The target was a peptidase M15B domain-containing protein from Candidatus Gottesmanbacteria.

Target sequence: MGLSLQMPKPRYLKDTSLCTQSTMYPFYNSSFVPPDLSNLNNALGNEFWVYNANIKYNTCLASDLKKMLKYIVSNYDCEPFVAYGYRSYAEQEGLWRGKNCDTNPNCGVAPPGKSLHQAGIAVDLFCAVLSGGDLINFYNIPDAFTGREKNFNFHRPLPGDPPHYNGL

Starting minibinder sequence: MRKRSAEEAELFEEQAEKLLPFLVKRMRRRGDPVTPAQIRRIRKQLRKAIDEMFDEFMDGLPPQ

In silico complex, binder last:
């Protein structure tokens, strides 16, 4: 009875909030596709590498993502890139199976239907780092940036998944 | 690290070529030397890093 009174109201931004009004659910069925996805390479103006050229992301949040990535480039020893954005139920299911999550409950992958990647608001970000002219590795975005993502309307909701950022 | 098909290896090469210009741009901004030998070295390092990222983070998804 009281649980329905505790549910948060949908969040609307003015004219741009229509892009995000349908995304925050506890479960997404296998056919759910969020509205208003855009090609992320195009939305970022091809100024950042996106691993897969066909990756899509929420149209309204892509501008904030671009600003955040530009800030990271300018202020840290980090070339940021996007490993993933929108993921369909089927893609999440493939990842779940590829990580053997049915037999390993701590596989680090959300179950199909429970990933905010299917909501179109999550991105996975990594950092390509150079030292002495060599690529050392791909790393998480530097710890010194932690907390500053909020200035761009992003947050890191998953302590166990450091590359993962959510818009809103 | 699992064995890679010829198709997967080609896709990882494509992705390394896409990320390479961004790293070269960063090298130039930092004043690092950018020579043909260094570019070849970075490209090889990128292919390996992408393979490891896919193996660790994206296993179960098609490489794209």
């Amino acid at each position: 009875m009281g649980l329905s009174l505790q549910m948060p109201k949908p969040r609307y931004l003015k004219d741009t909030s229509l892009c995000t009004q349908s995304t925050m659910y506890p479960f997404y069925n296998s056919s759910f596709v969020p509205p208003d996805l855009s090609n992320l390479n195009n939305a970022l103006g091809n100024e950042f590498w996106v691993y897969n050229a066909n990756i899509k992301y929420n149209t309204c949040l892509a501008s904030d993502l671009k600003k955040m990535l530009k800030y990271i480039v300018s202020n840290y020893d980090c070339e940021p890139f996007v490993a993933y954005g929108y993921r369909s139920y089927a893609e999440q299911e493939g990842l779940w199976r590829g990580k053997n999550c049915d037999t390993n409950p701590n596989c680090g992958v959300a179950p199909p239907g429970k990933s905010l990647h299917q909501a179109g608001i999550a991105v996975d970000l990594f950092c390509a780092v150079l030292s002495g002219g060599d690529l050392i590795n791909f790393y998480n975005i530097p710890d010194a940036f932690t907390g500053r993502e909020k200035n761009f309307n992003f947050h890191r909701p998953l302590p166990g998944d450091p590359p993962h950022y959510n818009g809103l | 690290m699992r064995k890679r098909s010829a198709e997967e290896a080609e896709l990882f090469e494509e992705q390394a070529e896409k990320l390479l210009p961004f790293l070269v741009k960063r090298m130039r901004r930092r004043g690092d030397p950018v020579t043909p030998a260094q570019i070849r070295r970075i490209r090889k390092q990128l292919r390996k890093a992408i393979d490891e990222m896919f193996d660790e983070f994206m296993d179960g998804l098609p490489p794209q």

All structures and mutational effects described here came from computation, and none was measured by experiment.

Against the starting sequence, the F54->V variant won on predicted affinity. Position 54, in the binder's second helix, rested against Y51 of the target both before and after the mutation. The contacts therefore did not explain the gain, although a compact side chain may have fitted beside the tyrosine more easily than a second aromatic ring. This variant became the parent sequence.

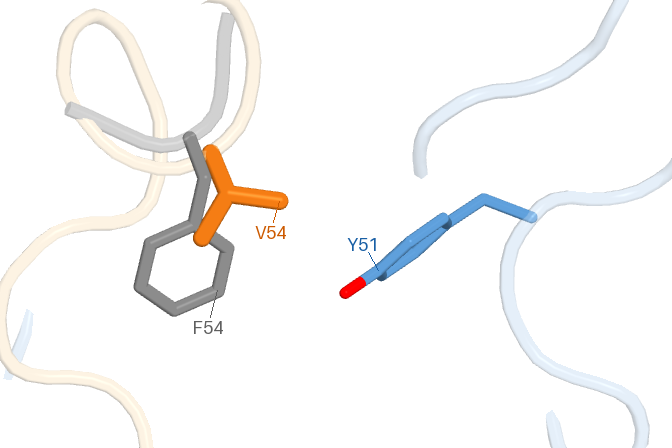
F54->V beside target Y51, with the old side chain in gray, the new one in orange and target residues in blue. These views use one predicted model apiece and draw its polar contacts as dashes; the text counts only contacts that most of the models share.

In terms of predicted binding, A49->L was neither a gain nor a loss relative to the parent sequence. The alanine, in the second helix, touched target F138, and leucine extended the contact to I136 and N137. Meanwhile, binder Q45 lost its hydrogen bond to target D134, which may have offset the added packing. Alanine was retained.

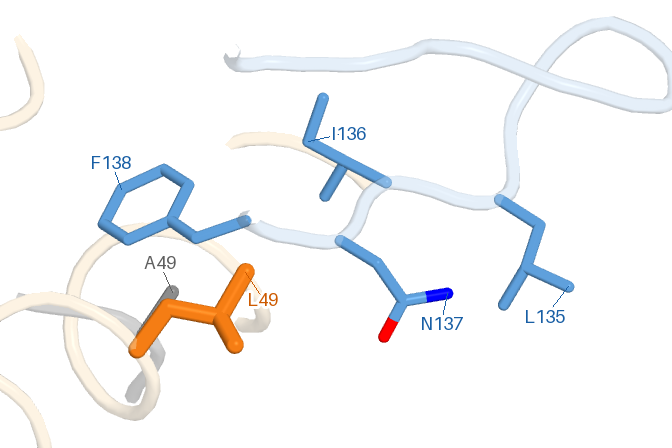
A49->L with target residues L135, I136, N137 and F138.

For D59->M, the prediction amounted to a neutral change. The aspartate, in the loop after the binder's second helix, only grazed target G94, L95, G98 and K99. Methionine settled against G98, but a flexible chain lying on a glycine apparently added little, and the mutation was not kept.

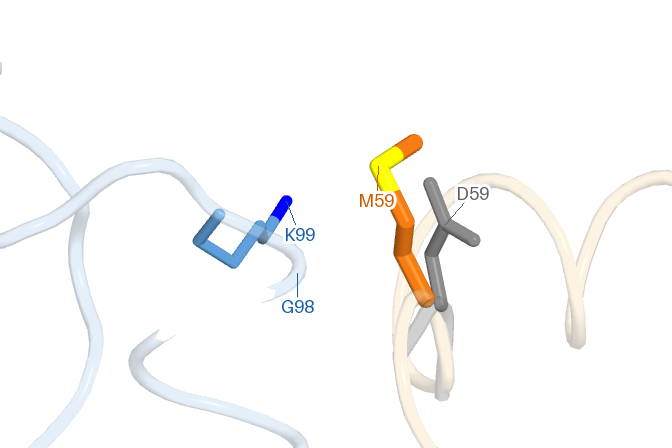
D59->M near target G98 and K99.

Applied to this binder, F12->L was predicted to be neutral for binding the target. The phenylalanine, in the first helix, merely brushed target Y51, and leucine made no lasting contact. Elsewhere, binder Q38 came to rest on target G133, binder P62 met target Y51, and binder D59 formed a hydrogen bond to target Y84, while binder L61 left target Y84 and E91. The ring at position 12 seemed dispensable, but the parent sequence stood.

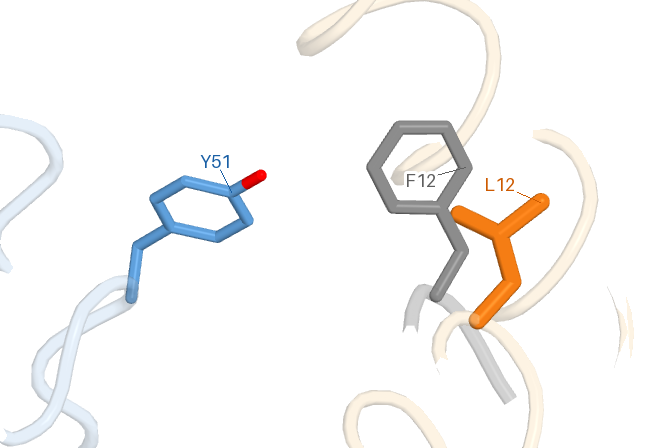
F12->L near target Y51.

The model suggested that M53->I left affinity for the target much lower than before. From the second helix, methionine reached into an aromatic cluster formed by target Y51, F81, F126 and F138. Isoleucine kept the phenylalanines but lost Y51, and binder L61 again parted from target Y84 and E91. The site probably needed the length and flexibility of methionine, which a shorter, β-branched side chain could not supply despite being hydrophobic. The variant was discarded.

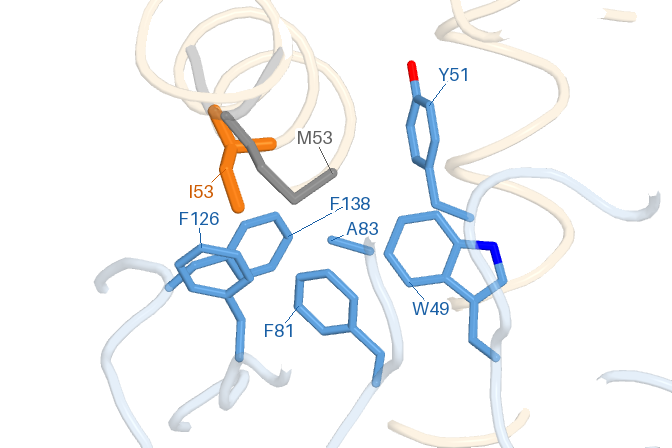
M53->I among target W49, Y51, F81, A83, F126 and F138.

E56->D likely made the binder neither tighter nor looser than the parent sequence. This residue of the second helix formed a hydrogen bond to target K99 through its backbone, and aspartate did the same. A main-chain interaction would be expected to survive shortening of the side chain. Glutamate stayed in place.

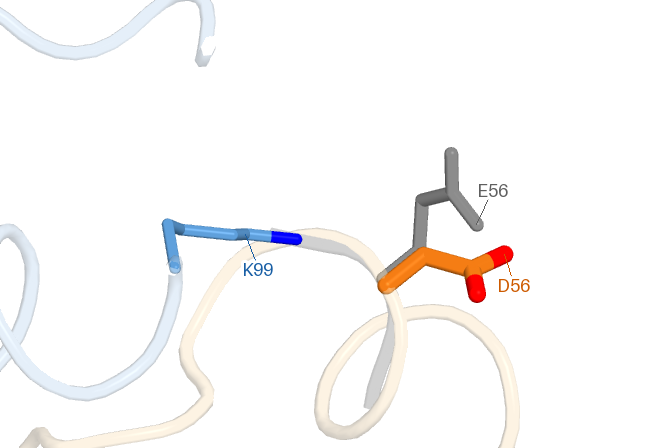
E56->D beside target K99.

Against the parent sequence, the R30->K variant tied on predicted affinity. The arginine, in the first helix, formed a salt bridge with target D77 and a hydrogen bond to the backbone of target L130. Lysine preserved only the salt bridge, which suggested that a positive charge was sufficient here and the backbone bond expendable. The mutation was not adopted.

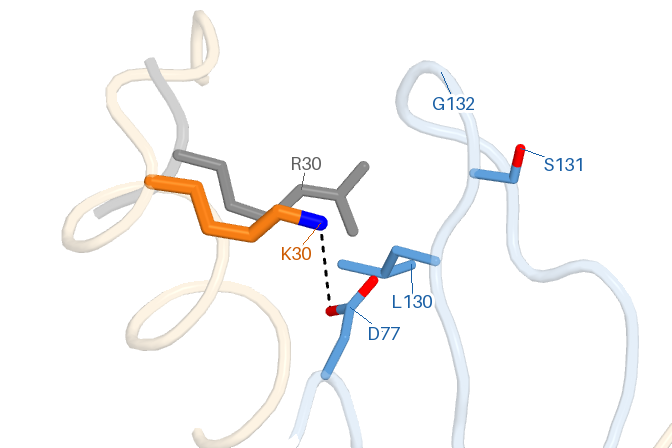
R30->K with target D77, L130, S131 and G132.

In terms of predicted binding, Q15->V was a large step backward from the parent sequence. Glutamine, in the first helix, lay against target W49 and Y51 and formed hydrogen bonds with W49 and the backbone of Y51. With valine, the binder could no longer be placed reliably on the target. A short side chain without polar groups presumably could not anchor this target loop, and the variant was dropped.

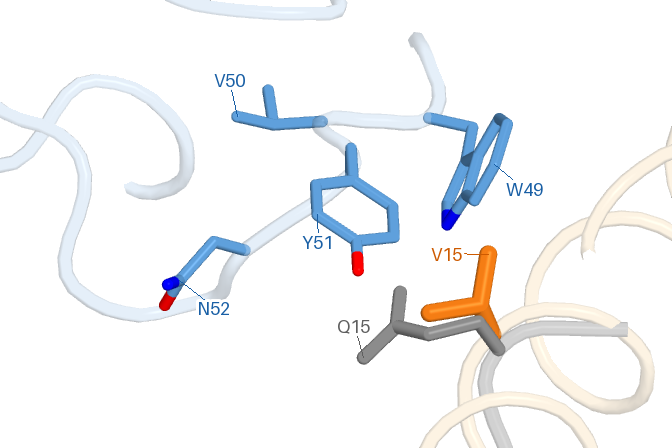
Q15->V, superimposed on the earlier design's pose, with target W49, V50, Y51 and N52.

The computed result for Q38->M was a neutral change. The glutamine, in the second helix, formed a hydrogen bond to the backbone of target G133. Methionine scarcely reached that residue, although binder I42 now leaned on it. The hydrogen bond was apparently either minor or replaceable by packing, and the parent sequence was unchanged.

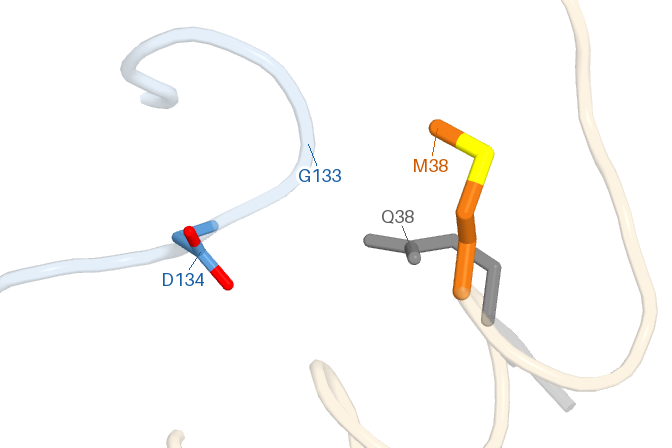
Q38->M near target G133 and D134.

Applied to this binder, A49->M was predicted to be detrimental to binding the target. Where alanine in the second helix had touched only target F138, methionine also reached F81 and N137. The wider contact did not account for the loss. As with leucine, added bulk brought no benefit, perhaps because the helix already sat close to the target here. Alanine again remained.

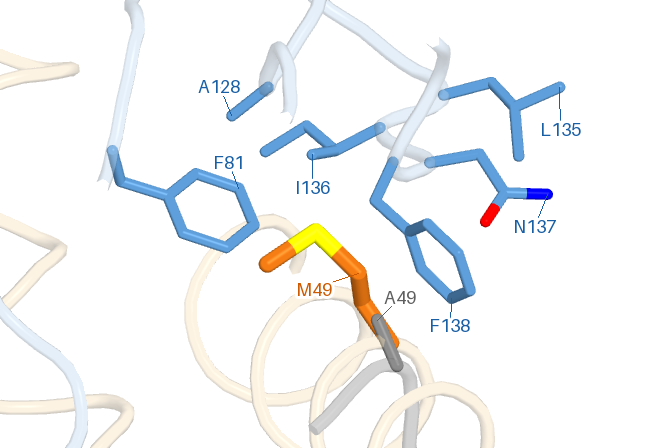
A49->M with target F81, A128, L135, I136, N137 and F138.

The model suggested that L19->W left affinity far lower than before. Leucine, in the first helix, bridged target W49 and F138, whereas tryptophan touched W49 alone. Binder I50 also lost target F138, and binder L61 lost target Y84 and E91. The indole was probably too large for this space and disturbed the neighboring hydrophobic packing. The mutation was rejected.

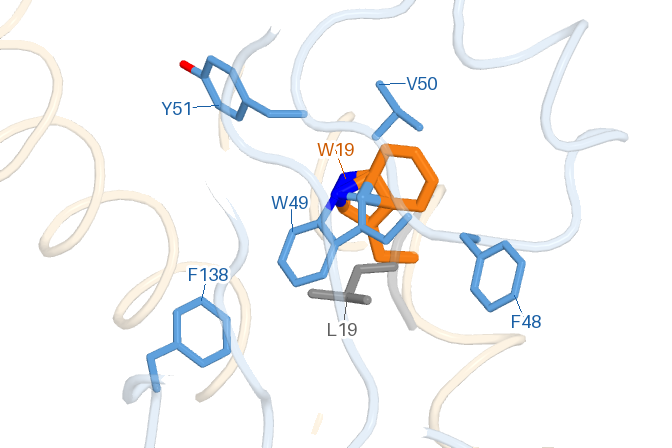
L19->W with target F48, W49, V50, Y51 and F138.

F22->V likely made the binder much looser than the parent sequence. The phenylalanine projected from the first helix onto target E47, F48, W49 and E79, and the valine variant yielded no dependable model of the complex. A broad ring seemed necessary to span the surface between the target's loop and the strand carrying E79, so phenylalanine was kept.

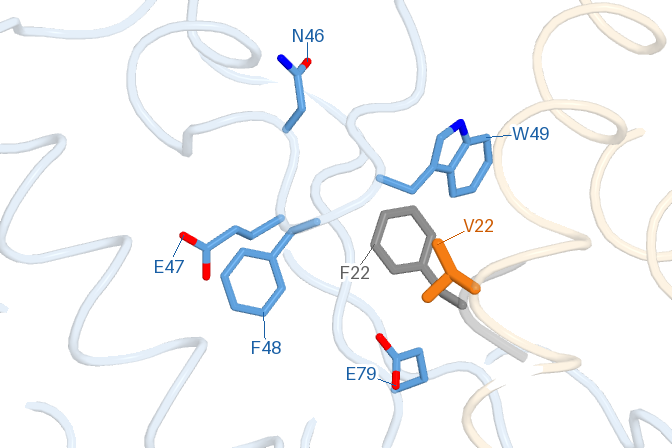
F22->V, overlaid on the earlier design's pose, with target N46, E47, F48, W49 and E79.

Against the parent sequence, the Q15->H variant came out level on predicted affinity. Histidine gave up glutamine's hydrogen bond to target W49 but still lay against W49 and Y51 and still bonded to the Y51 backbone. Set beside the valine result, this suggested that reaching that backbone with a polar group mattered more than the bond to W49. With nothing gained, glutamine stayed.

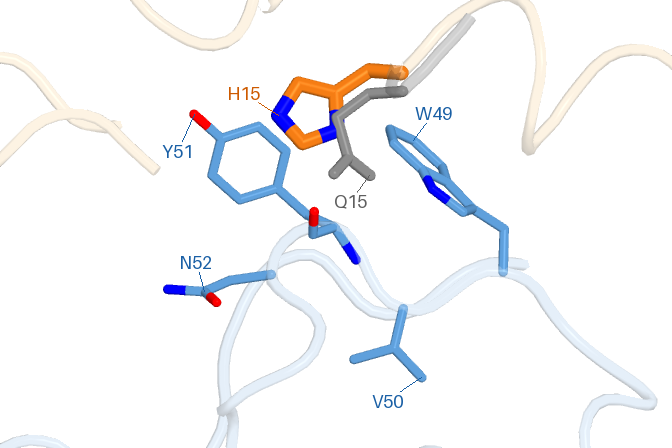
Q15->H with target W49, V50, Y51 and N52.

In terms of predicted binding, L23->S was a major step backward. In the parent sequence, this leucine of the first helix nestled against target E79 and A128. With serine, no trustworthy binding arrangement emerged. A small polar residue probably left a gap in the nonpolar packing and may also have weakened the helix. The variant was set aside.

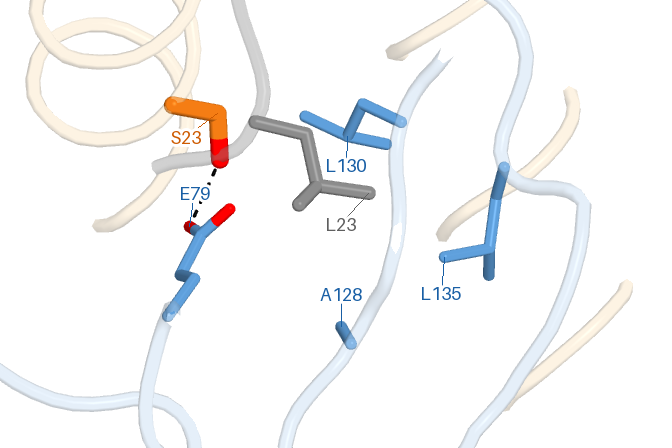
L23->S with target E79, A128, L130 and L135.

For D59->L, the prediction was an improvement. Aspartate had only skimmed the target's helix around G98, whereas leucine lay against target Y51, and the binder's loop rearranged. Binder M58 moved from target Y51 and A83 to G98 and K99, the backbone of binder G60 formed a hydrogen bond with target Y51, and binder L61 left target Y84. Since methionine had been neutral at position 59, removing the charge was evidently not enough, and the gain more plausibly came from leucine's fit on Y51 and the new loop arrangement. The variant, carrying F54->V + D59->L, became the parent sequence.

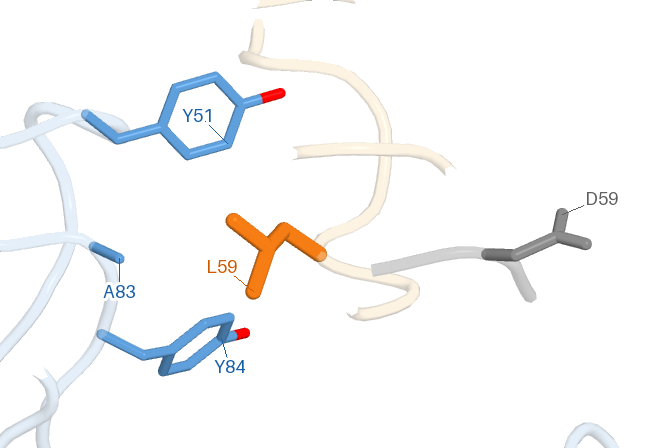
D59->L with target Y51, A83 and Y84, the old binder being superimposed on the new pose.

Applied to this binder, Q64->A was predicted to be neutral. Neither glutamine nor alanine at the binder's C-terminus held a persistent contact with the target, so there was presumably little to gain or lose. The mutation was not carried forward.

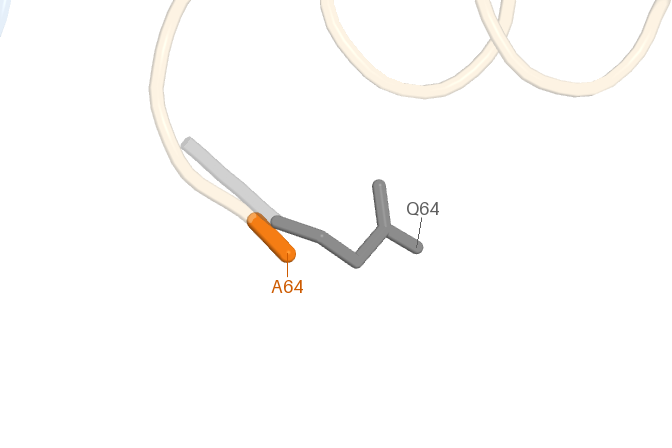
Q64->A, with no target residue near enough to be drawn.

The model suggested that A49->L, now made in the parent sequence containing L59, left affinity lower than before. Leucine again added target I136 and N137 to alanine's contact with F138, but this time the binder shifted on the target. Binder I42 gained target L130 and binder M58 gained target Y84, while M58 lost target G98 and K99 and binder M53 lost target F126. Bulk that had been tolerated earlier seemed to conflict with the rearranged interface, showing how a mutation's effect could depend on its background. Alanine was kept.

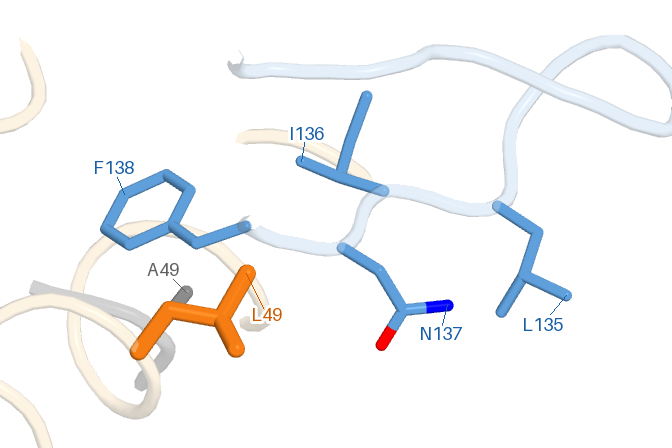
A49->L in the L59 background, with target L135, I136, N137 and F138.

K18->Y likely made the binder far looser than the parent sequence. The lysine, in the first helix, had only a glancing contact with target W49, yet the tyrosine variant could not be positioned with confidence. So slight a contact did not explain the result, though a rigid ring may have crowded the W49 loop. Lysine was retained.

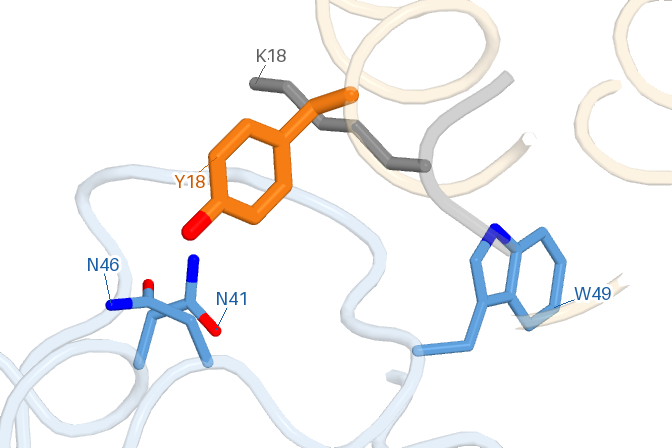
K18->Y near target N41, N46 and W49.

Against the parent sequence, the Q15->M variant lost heavily on predicted affinity. Methionine still lay against target W49 and Y51 but made none of glutamine's hydrogen bonds. Binder R26 gained packing on target E79 and binder R29 formed a salt bridge with it, while binder I50, M53 and M58 lost target Y51, F126 and K99, respectively. Taken with valine and histidine, this pointed to the hydrogen bond with the Y51 backbone as the feature that packing alone could not replace. The variant was not kept.

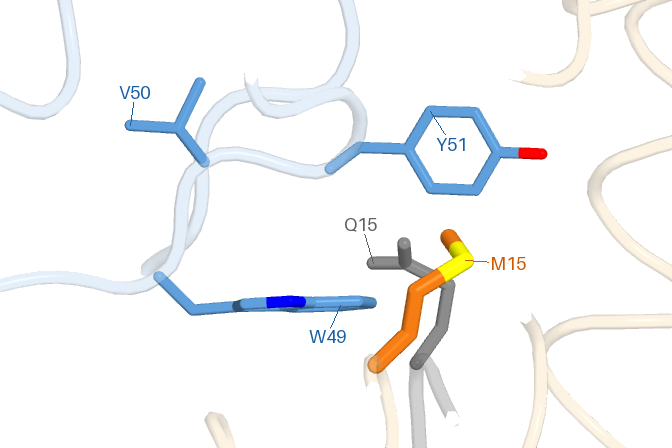
Q15->M with target W49, V50 and Y51.

The best design overall carried F54->V + D59->L. It was predicted to bind far better than the starting sequence, and its interface was modelled with confidence.

Final sequence: MRKRSAEEAELFEEQAEKLLPFLVKRMRRRGDPVTPAQIRRIRKQLRKAIDEMVDEFMLGLPPQ

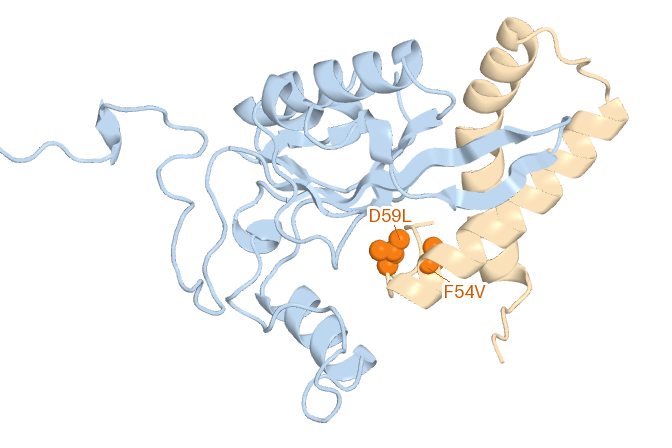
The final complex, with the target in pale blue, the binder in pale orange and the side chains that differ from the start as orange spheres.

The predictions favored a binder that covered the target's aromatic surface at W49, Y51, F81, F126 and F138 with closely fitted side chains. In the first helix, this meant glutamine or histidine at position 15 to bond with the Y51 backbone, leucine at 19 between W49 and F138, an aromatic ring at 22, and leucine at 23 beside target E79. Further along the binder, it meant a small residue at 49, a long, flexible methionine at 53, and valine at 54 and leucine at 59 against target Y51.

Charge pairing bordered this core. Binder R26 met target D77 and E79, and binder R41 and Q45 met target D134, although these binder positions were never varied. Either arginine or lysine served at binder position 30, and positions 12, 38, 56 and 64 tolerated the mutations tried.

The predictions disfavored nonpolar residues at binder position 15, large rings at 18 or 19, small residues at 22 or 23, isoleucine at 53 and added bulk at 49. Greater size or hydrophobicity was not enough in itself, and the favored side chains were those that suited the available space while preserving the hydrogen bond to the backbone of target Y51.